# Side-chain swaps in a nanobody against a Desulfurella copper chaperone

The target is a copper chaperone from Desulfurella: MRVYVSGMSCQHCKIAVEKAFLAIEGVESVNVNLEDAYADVILKSKVEDKKFSDALVDTAYEVVKIEK

The starting nanobody, numbered sequentially and not by an antibody scheme, is: QVQLVESGGGVVQPGRSLRLSCAASGFTGRIYEVGWYRQAPGKQRELVARISLVRDRINYADSVKGRFTISRDNSKNTMYLQMNSLKPEDTAVYYCAALIERSNGKVRWHWGQGTQVTVSS

Predicted complex (target, then binder):
């Protein structure tokens, strides 16, 4: 699945988003494309879309769209 | 084709103001975010200001808070950056950017060509 995230402007931002999404139960891997503002997420079990928004709630980053 | 065109850059003295404009054309999809980024020579591109159209939030880089104001005119598809109290460290190429859903449902960042802002004394 591909999760579009606003607010990612640097390598530090990429690492922060990758760590936040990897902490979600059921997430296998995360690969952030900084230029195109998305994270490619591979799941090992079903994860509700809300979990990705919740993972960024206290950050400057926002989930703007999820493509499945 | 989506086009973003910046204008309003120039050379100014410290303490002066500039207003940047970004005109958007050629898009047919939903806009999720608009923003201004800058890149100084030898540095990475950094966020200056953004507007999330999903949650109606505005964020500024700490280095510009209280000096810069981002705004948008929906009726003109135009975004602005009012830059007050300019400092030499604000010298950079300024880019407007928008996160736009294309007609095929895919979401992409679109970038302008950049406008040079030089603050020198």
């Amino acid at each position: 699945m591909r999760v579009y995230v606003s607010g990612m402007s640097c390598q530090h931002c990429k690492i922060a988003v990758e760590k936040a999404f990897l902490a979600i139960e059921g997430v296998e891997s995360v690969n952030v494309n900084l230029e195109d503002a998305y994270a490619d997420v591979i799941l090992k079990s079903k994860v509700e879309d809300k979990k990705f928004s919740d993972a960024l709630v206290d950050t400057a980053y926002e989930v703007v769209k999820i493509e499945k | 084709q989506v086009q973003l065109v910046e204008s309003g850059g120039g050379v100014v003295q410290p303490g002066r103001s500039l207003r940047l404009s970004c005109a958007a054309s050629g898009f047919t999809g939903r806009i999720y975010e608009v923003g201004w980024y800058r890149q100084a020579p030898g540095k990475q591109r950094e966020l200056v200001a953004r507007i999330s159209l999903v949650r109606d939030r505005i964020n500024y880089a700490d280095s510009v808070k209280g000096r810069f104001t981002i705004s948008r005119d929906n009726s003109k598809n135009t975004m602005y950056l009012q830059m007050n109290s300019l400092k030499p460290e604000d010298t950079a190429v300024y880019y407007c950017a928008a996160l736009i859903e294309r007609s095929n449902g895919k979401v992409r960042w679109h970038w302008g060509q950049g406008t040079q802002v030089t603050v020198s004394s």

All structures and outcomes here are computed, not measured, and come from scoring the interfaces of predicted complexes.

## Candidate 1

Ser52→Gly + Val107→Trp ranks worse than the starting design, which remains the running best. The swaps remove a hydroxyl side chain from the binder's CDR2 loop and add a bulky ring to CDR3. Neither design is placed reliably on the target, so contacts cannot explain the decline.

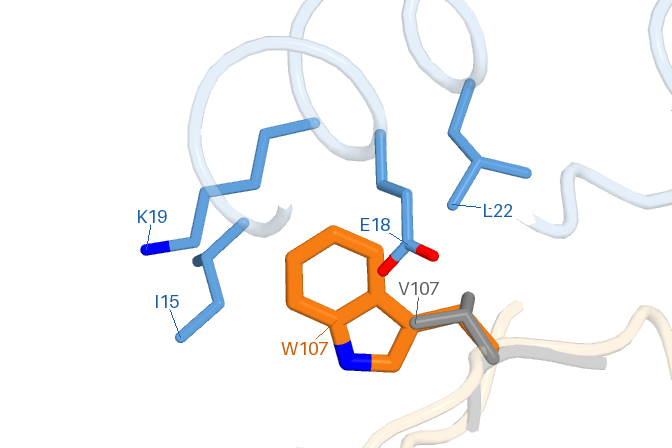
Val107→Trp, with the old binder laid onto the new pose, shows the old side chain in gray, the new in orange, and target Ile15, Glu18, Lys19 and Leu22 in blue. In every panel, a dashed line is a polar contact in that particular model; the description keeps to bonds found in a majority of the models.

## Candidate 2

Tyr32→Met + Asn59→Phe is inferior to the start by the score. A flexible nonpolar chain replaces a ring in CDR1, while a ring replaces a polar amide in CDR2. The binding mode stays uncertain, and the loss cannot be assigned to either swap alone.

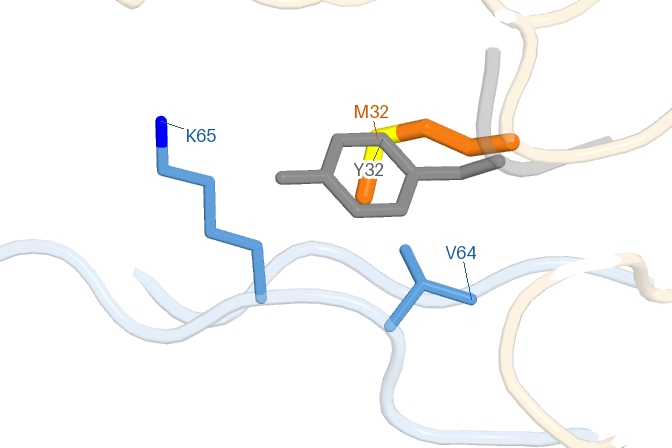
Tyr32→Met is shown with target Val64 and Lys65.

## Candidate 3

With Arg57→His + Gly105→Tyr, predicted affinity is essentially unchanged, and the start is retained. CDR2 gives up a firm positive charge and CDR3 trades a flexible glycine for an aromatic residue, but no dependable pose emerges.

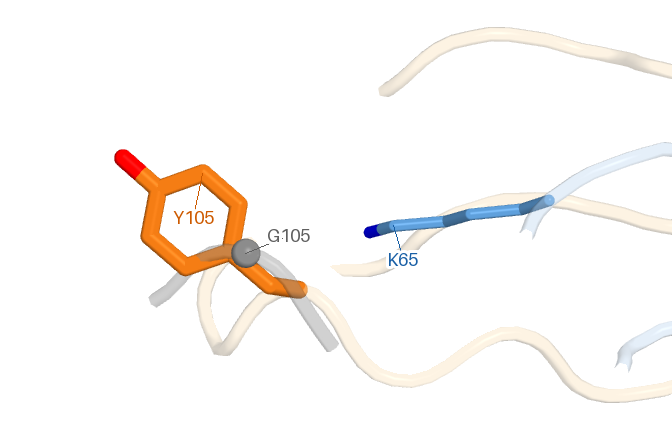
Gly105→Tyr is shown with target Lys65.

## Candidate 4

Gly105→Lys + Lys106→Tyr is predicted to diminish binding and is dropped. In effect, the pair moves a positive charge one step along CDR3 and puts a ring in its former place. The modelled complex is too uncertain to show why this is unfavorable.

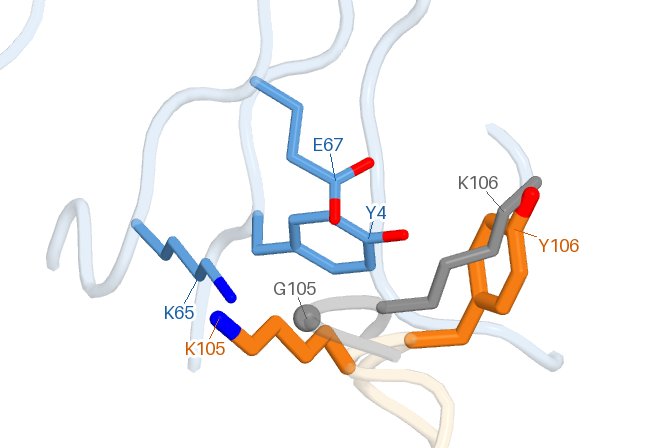
Gly105→Lys + Lys106→Tyr appears with target Tyr4, Lys65 and Glu67.

## Candidate 5

Predicted affinity decreases with Tyr32→Thr + Ser52→Asn + Arg57→Asn, so the start remains the running best. These CDR1 and CDR2 positions now all carry small, neutral polar groups, at the expense of a ring and a charge. Without a trustworthy pose before or after, their separate effects are unknown.

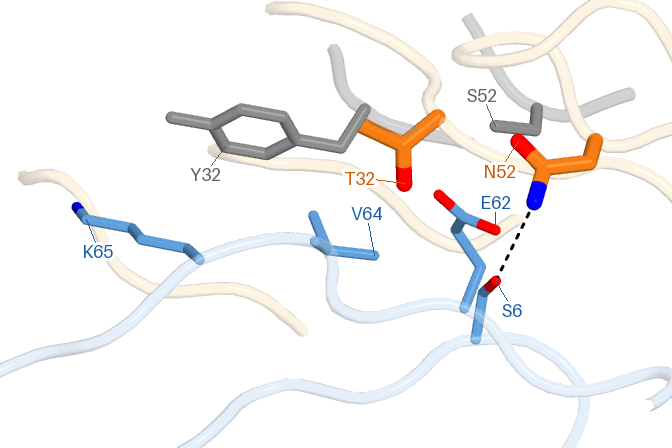
Ser52→Asn + Tyr32→Thr appears with target Ser6, Glu62, Val64 and Lys65.

## Candidate 6

Glu33→Asp ranks about level with the start and is not kept. This CDR1 swap preserves the negative charge while shortening the side chain by one methylene group. The binder's placement is unresolved with either acid.

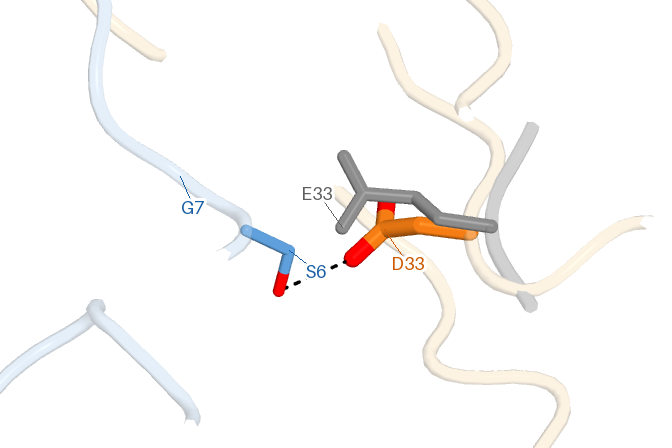
Glu33→Asp is shown with target Ser6 and Gly7.

## Candidate 7

Tyr32→Trp + Ser52→Leu + Val107→Ala is comparable to the start by the score, and the running best is unchanged. Unlike the start, this candidate has interpretable contacts. Binder Trp32 rests against target Tyr4, Val64 and Lys65, and Leu52 lies against target Ser6 and Glu62. In CDR3, Ala107 only grazes target Glu35 and Asp36.

Leucine's side chain cannot hydrogen-bond to its polar neighbors and alanine offers little surface, which may be why these contacts bring no net gain.

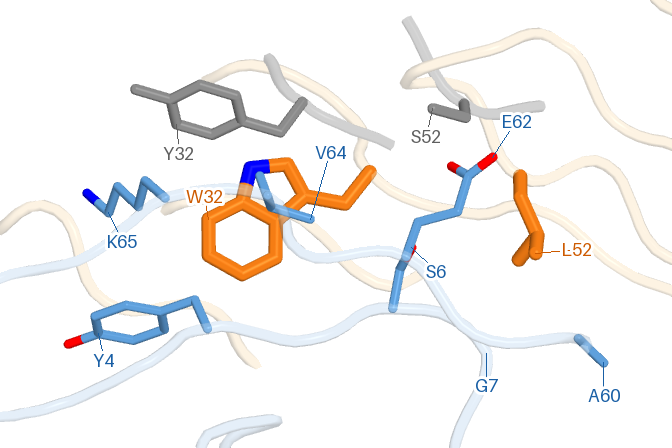
Tyr32→Trp + Ser52→Leu appears with target residues including Tyr4, Ser6, Glu62, Val64 and Lys65.

## Candidate 8

Asn59→Phe + Trp109→Arg ranks better than the start and becomes the running best. Where the start has no reliable placement, Arg109 in CDR3 now forms a hydrogen bond to the backbone of target Glu35. Binder Phe59 makes no consistent contact.

Arginine is a long, positively charged hydrogen-bond donor, which plausibly suits a target loop bearing the acidic Glu35 and Asp36. The contacts point toward that swap, but it is not tested alone, so the gain belongs to the pair.

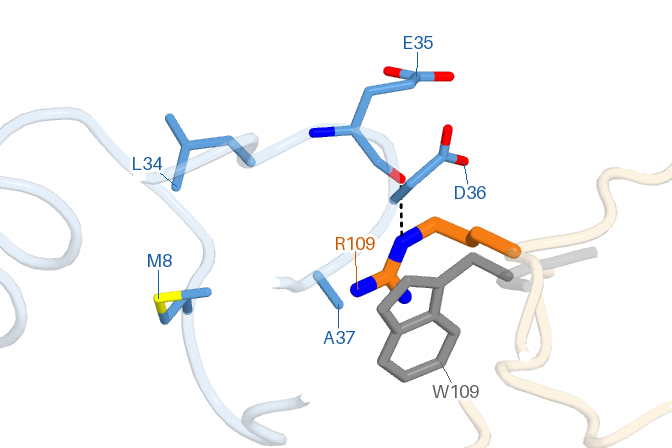
Trp109→Arg is shown with target Met8, Leu34, Glu35, Asp36 and Ala37.

## Candidate 9

Glu33→Asp, now made on the new running best, decreases predicted affinity and is discarded. Binder Glu33 hydrogen-bonds to target Ser6 and the backbone of Gly7, whereas with Asp33 the pose becomes uncertain. The shorter acid may be unable to reach both partners in this arrangement. The same swap is neutral in candidate 6, so its effect depends on the surrounding sequence.

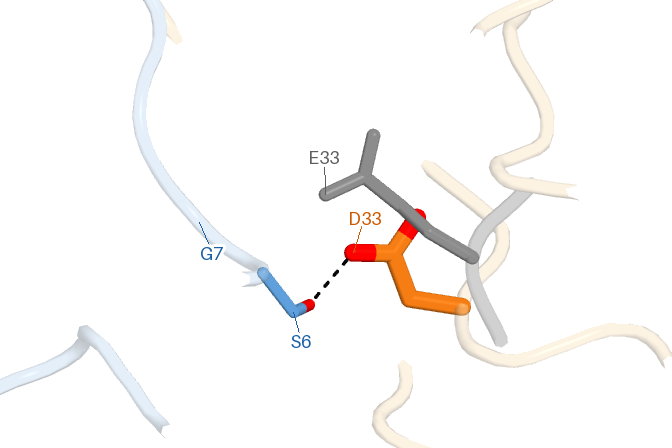
Glu33→Asp is drawn alongside target Ser6 and Gly7.

## Candidate 10

Ile31→Leu + Glu33→Asp + Ser52→Asn is predicted to boost binding, and all three swaps carry forward. Binder Asn52 keeps the hydrogen bond that serine makes to target Glu62 and adds packing against Glu62 and Val64. Binder Asp33 bonds to and presses against target Ser6 but lacks the bond to Gly7. Position 31 in CDR1 has no stable contact before or after.

The pose also shifts. Binder Tyr32 gains a hydrogen bond and packing with target Lys65, and framework Tyr37 meets target Ser9. Meanwhile, binder Leu47 loses contact with target Ser9, and binder Arg50 with target Gly7. This rearrangement may accommodate the shorter acid that is unfavorable alone in candidate 9, although the contributions cannot be separated.

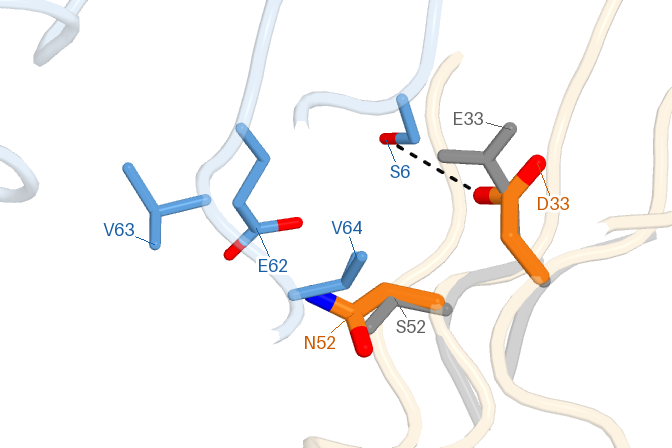
Ser52→Asn + Glu33→Asp appears with target Ser6, Glu62, Val63 and Val64, with the old binder laid onto the new pose.

## Candidate 11

Predicted affinity increases with Val107→Ile, which joins the running best. Both the old and new CDR3 side chains sit against target Tyr4 and Lys65. Since the partners are unchanged, isoleucine's extra carbon probably gives a closer fit to the tyrosine ring and the hydrocarbon part of the lysine.

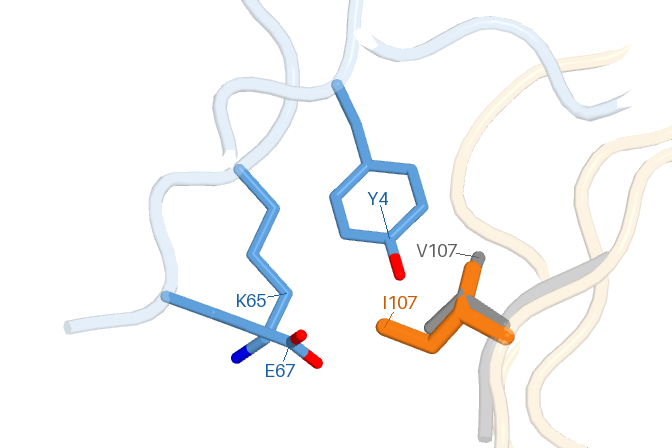
Val107→Ile is shown with target Tyr4, Lys65 and Glu67.

## Candidate 12

Tyr32→Glu + Asn52→Trp ranks far worse and is rejected. In the running best, binder Tyr32 leans on target Lys65. Binder Asn52 packs against target Glu62 and Val64 and hydrogen-bonds to Glu62 and the Val63 backbone. After the swaps, the complex has no reliable geometry.

Tryptophan may be too large for the place asparagine occupies beside this strand. Glutamate could in principle attract target Lys65, but any such benefit is outweighed.

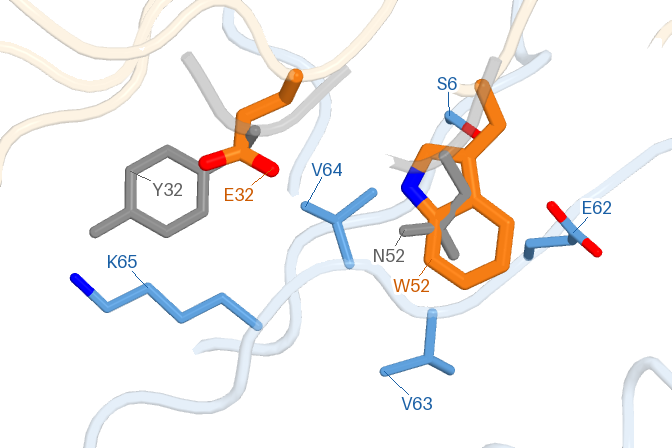
Asn52→Trp + Tyr32→Glu appears with target Ser6 and Glu62 through Lys65.

## Candidate 13

Tyr32→Met + Arg57→Thr is far superior by the score and becomes the running best. Binder Met32 covers target Val64 as well as Lys65, where tyrosine reaches only the lysine. At binder position 57, a salt bridge to target Glu62 gives way to a hydrogen bond and packing with the same residue.

Elsewhere, binder Val54 gains contact with target Val64, and binder Arg55 with target Glu62. Binder Arg30 also comes near target Lys65, a potentially repulsive pairing. A flexible methionine and a compact threonine may together let the loops settle more closely on the strand. The methionine swap also occurs in the lower-ranked candidate 2, so its value may depend on context.

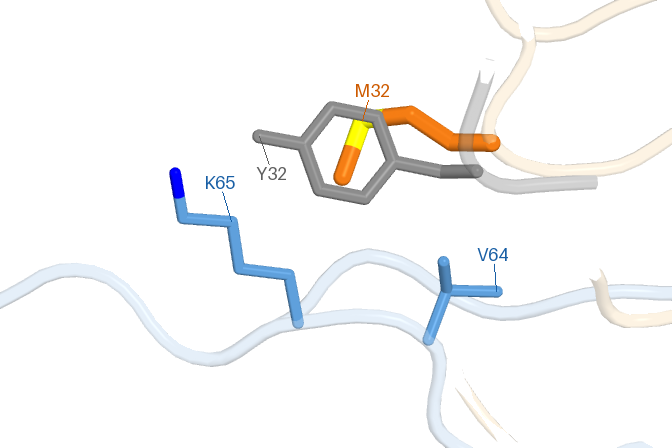
Tyr32→Met is drawn alongside target Val64 and Lys65.

## Candidate 14

Met32→Phe sharply decreases predicted affinity, so methionine stays. The ring retains contact with target Lys65 but loses Val64. Binder Arg50 also stops packing against target Ser6, and binder Arg55 loses a hydrogen bond to target Ser53.

A new salt bridge from binder Arg55 to target Glu62 does not compensate, nor does separating binder Arg30 from target Lys65. This single swap isolates position 32 and suggests that methionine follows the target surface better than a rigid ring.

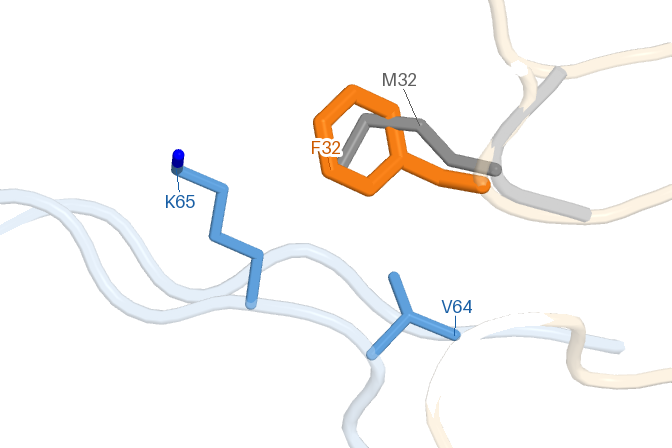
Met32→Phe is shown with target Val64 and Lys65.

## Candidate 15

Asn52→Phe + Arg109→Glu is predicted to diminish binding greatly and is not kept. In the running best, binder Arg109 hydrogen-bonds to the backbones of target Met8 and Leu34, bonds through its own backbone to Asp36, and lies against Asp36 and Ala37. Binder Asn52 holds the target strand from Glu62 to Val64. The candidate cannot be placed with confidence.

Phenylalanine lacks asparagine's hydrogen-bonding groups, while glutamate cannot donate to backbone carbonyls and brings negative charge toward an acidic loop. Either swap, or both, could account for the loss.

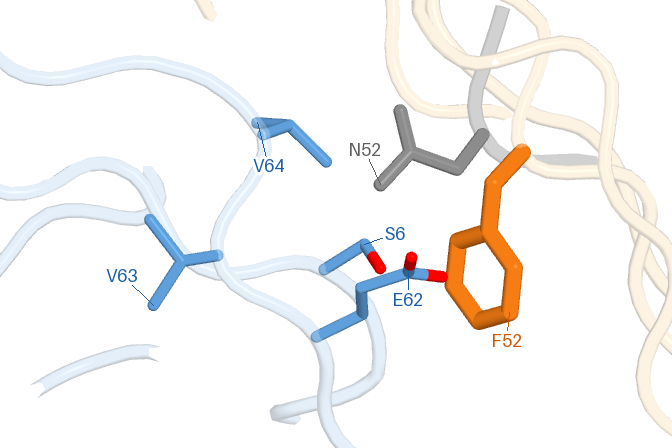
Asn52→Phe is shown with target Ser6, Glu62, Val63 and Val64.

## Candidate 16

Phe59→Pro is far inferior by the score, leaving the running best intact. Binder Phe59, initially without a steady partner, by now rests on target Ala60, and with proline the pose is no longer well defined. Proline removes the aromatic surface and a backbone NH and also restricts the chain, so the cause may be lost packing, distortion of CDR2, or both.

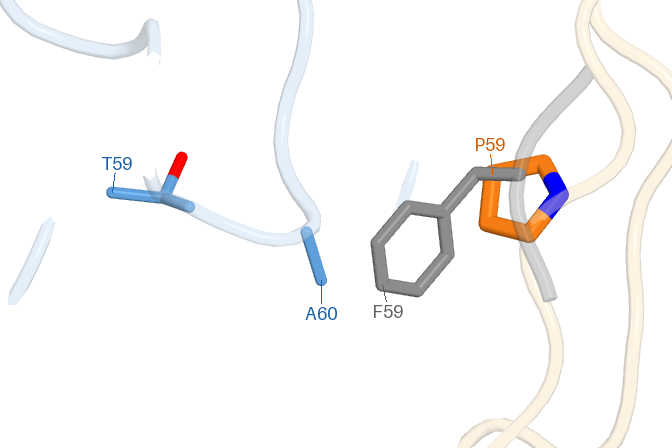
Phe59→Pro is shown with target Thr59 and Ala60.

## Candidate 17

Asn52→Tyr + Leu99→Val ranks far worse and is discarded. Before the swaps, binder Asn52 bonds to target Glu62 and the Val63 backbone, and Leu99 in CDR3 nestles against target Tyr4 and Val64. Afterward, no dependable pose remains.

Tyrosine may crowd the strand, and valine may be too short to reach leucine's partners. Every aromatic residue tried at position 52 accompanies a large decline, although always alongside another swap.

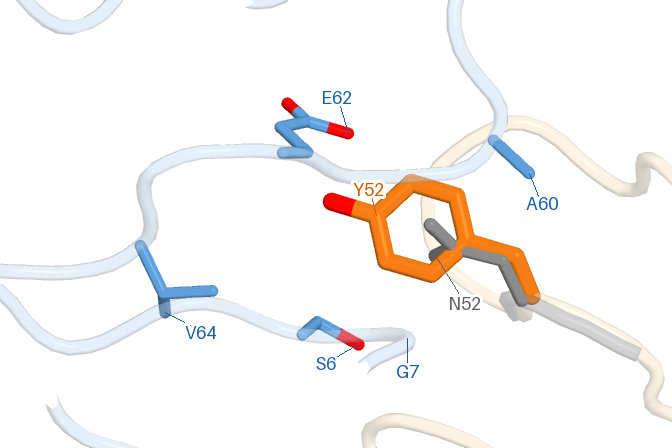
Asn52→Tyr appears with target Ser6, Gly7, Ala60, Glu62 and Val64, with the old binder laid onto the new pose.

## The final design

Candidate 13 is the best overall and ranks far better than the start, with a confidently predicted interface. It carries Ile31→Leu + Tyr32→Met + Glu33→Asp + Ser52→Asn + Arg57→Thr + Asn59→Phe + Val107→Ile + Trp109→Arg.

Its sequence is: QVQLVESGGGVVQPGRSLRLSCAASGFTGRLMDVGWYRQAPGKQRELVARINLVRDTIFYADSVKGRFTISRDNSKNTMYLQMNSLKPEDTAVYYCAALIERSNGKIRRHWGQGTQVTVSS

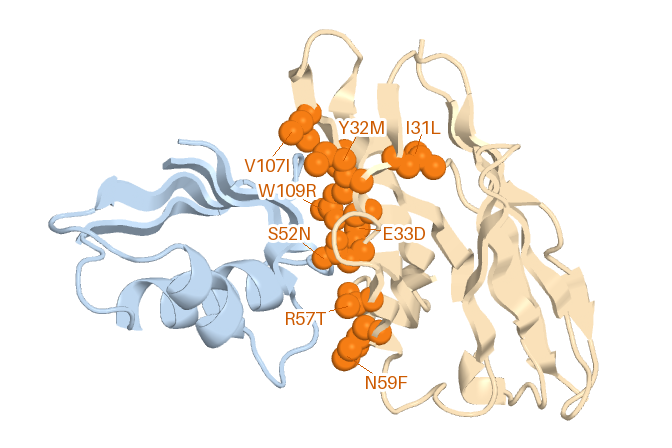
The final complex shows the target in pale blue and the binder in pale orange, with side chains that differ from the start as orange spheres.

## What this target wants from a binder

Over target Tyr4, Val64 and Lys65, the predictions favor nonpolar, nonaromatic side chains: binder Met32, Leu99 and Ile107. Single swaps support methionine over phenylalanine at position 32 and isoleucine over valine at 107.

Around target Ser6 and Glu62, they favor compact hydrogen-bonding groups. Binder Asp33 engages the serine, Asn52 and Thr57 engage the glutamate, and the unchanged binder Arg50 reaches both. Aspartate at 33 is part of a gain only together with Leu31 and Asn52. Binder Phe59 adds packing on neighboring target Ala60.

At the acidic target loop from Leu34 to Ala37, the favored design presents positively charged donors, with binder Arg109 bonding to the backbone and the unchanged Arg108 forming a salt bridge to target Asp36.

The predictions disfavor phenylalanine at binder position 32 and proline at 59. With less certainty, because the swaps come in pairs, they also disfavor aromatic rings at 52, glutamate at 32 or 109, and shortening Leu99 to valine.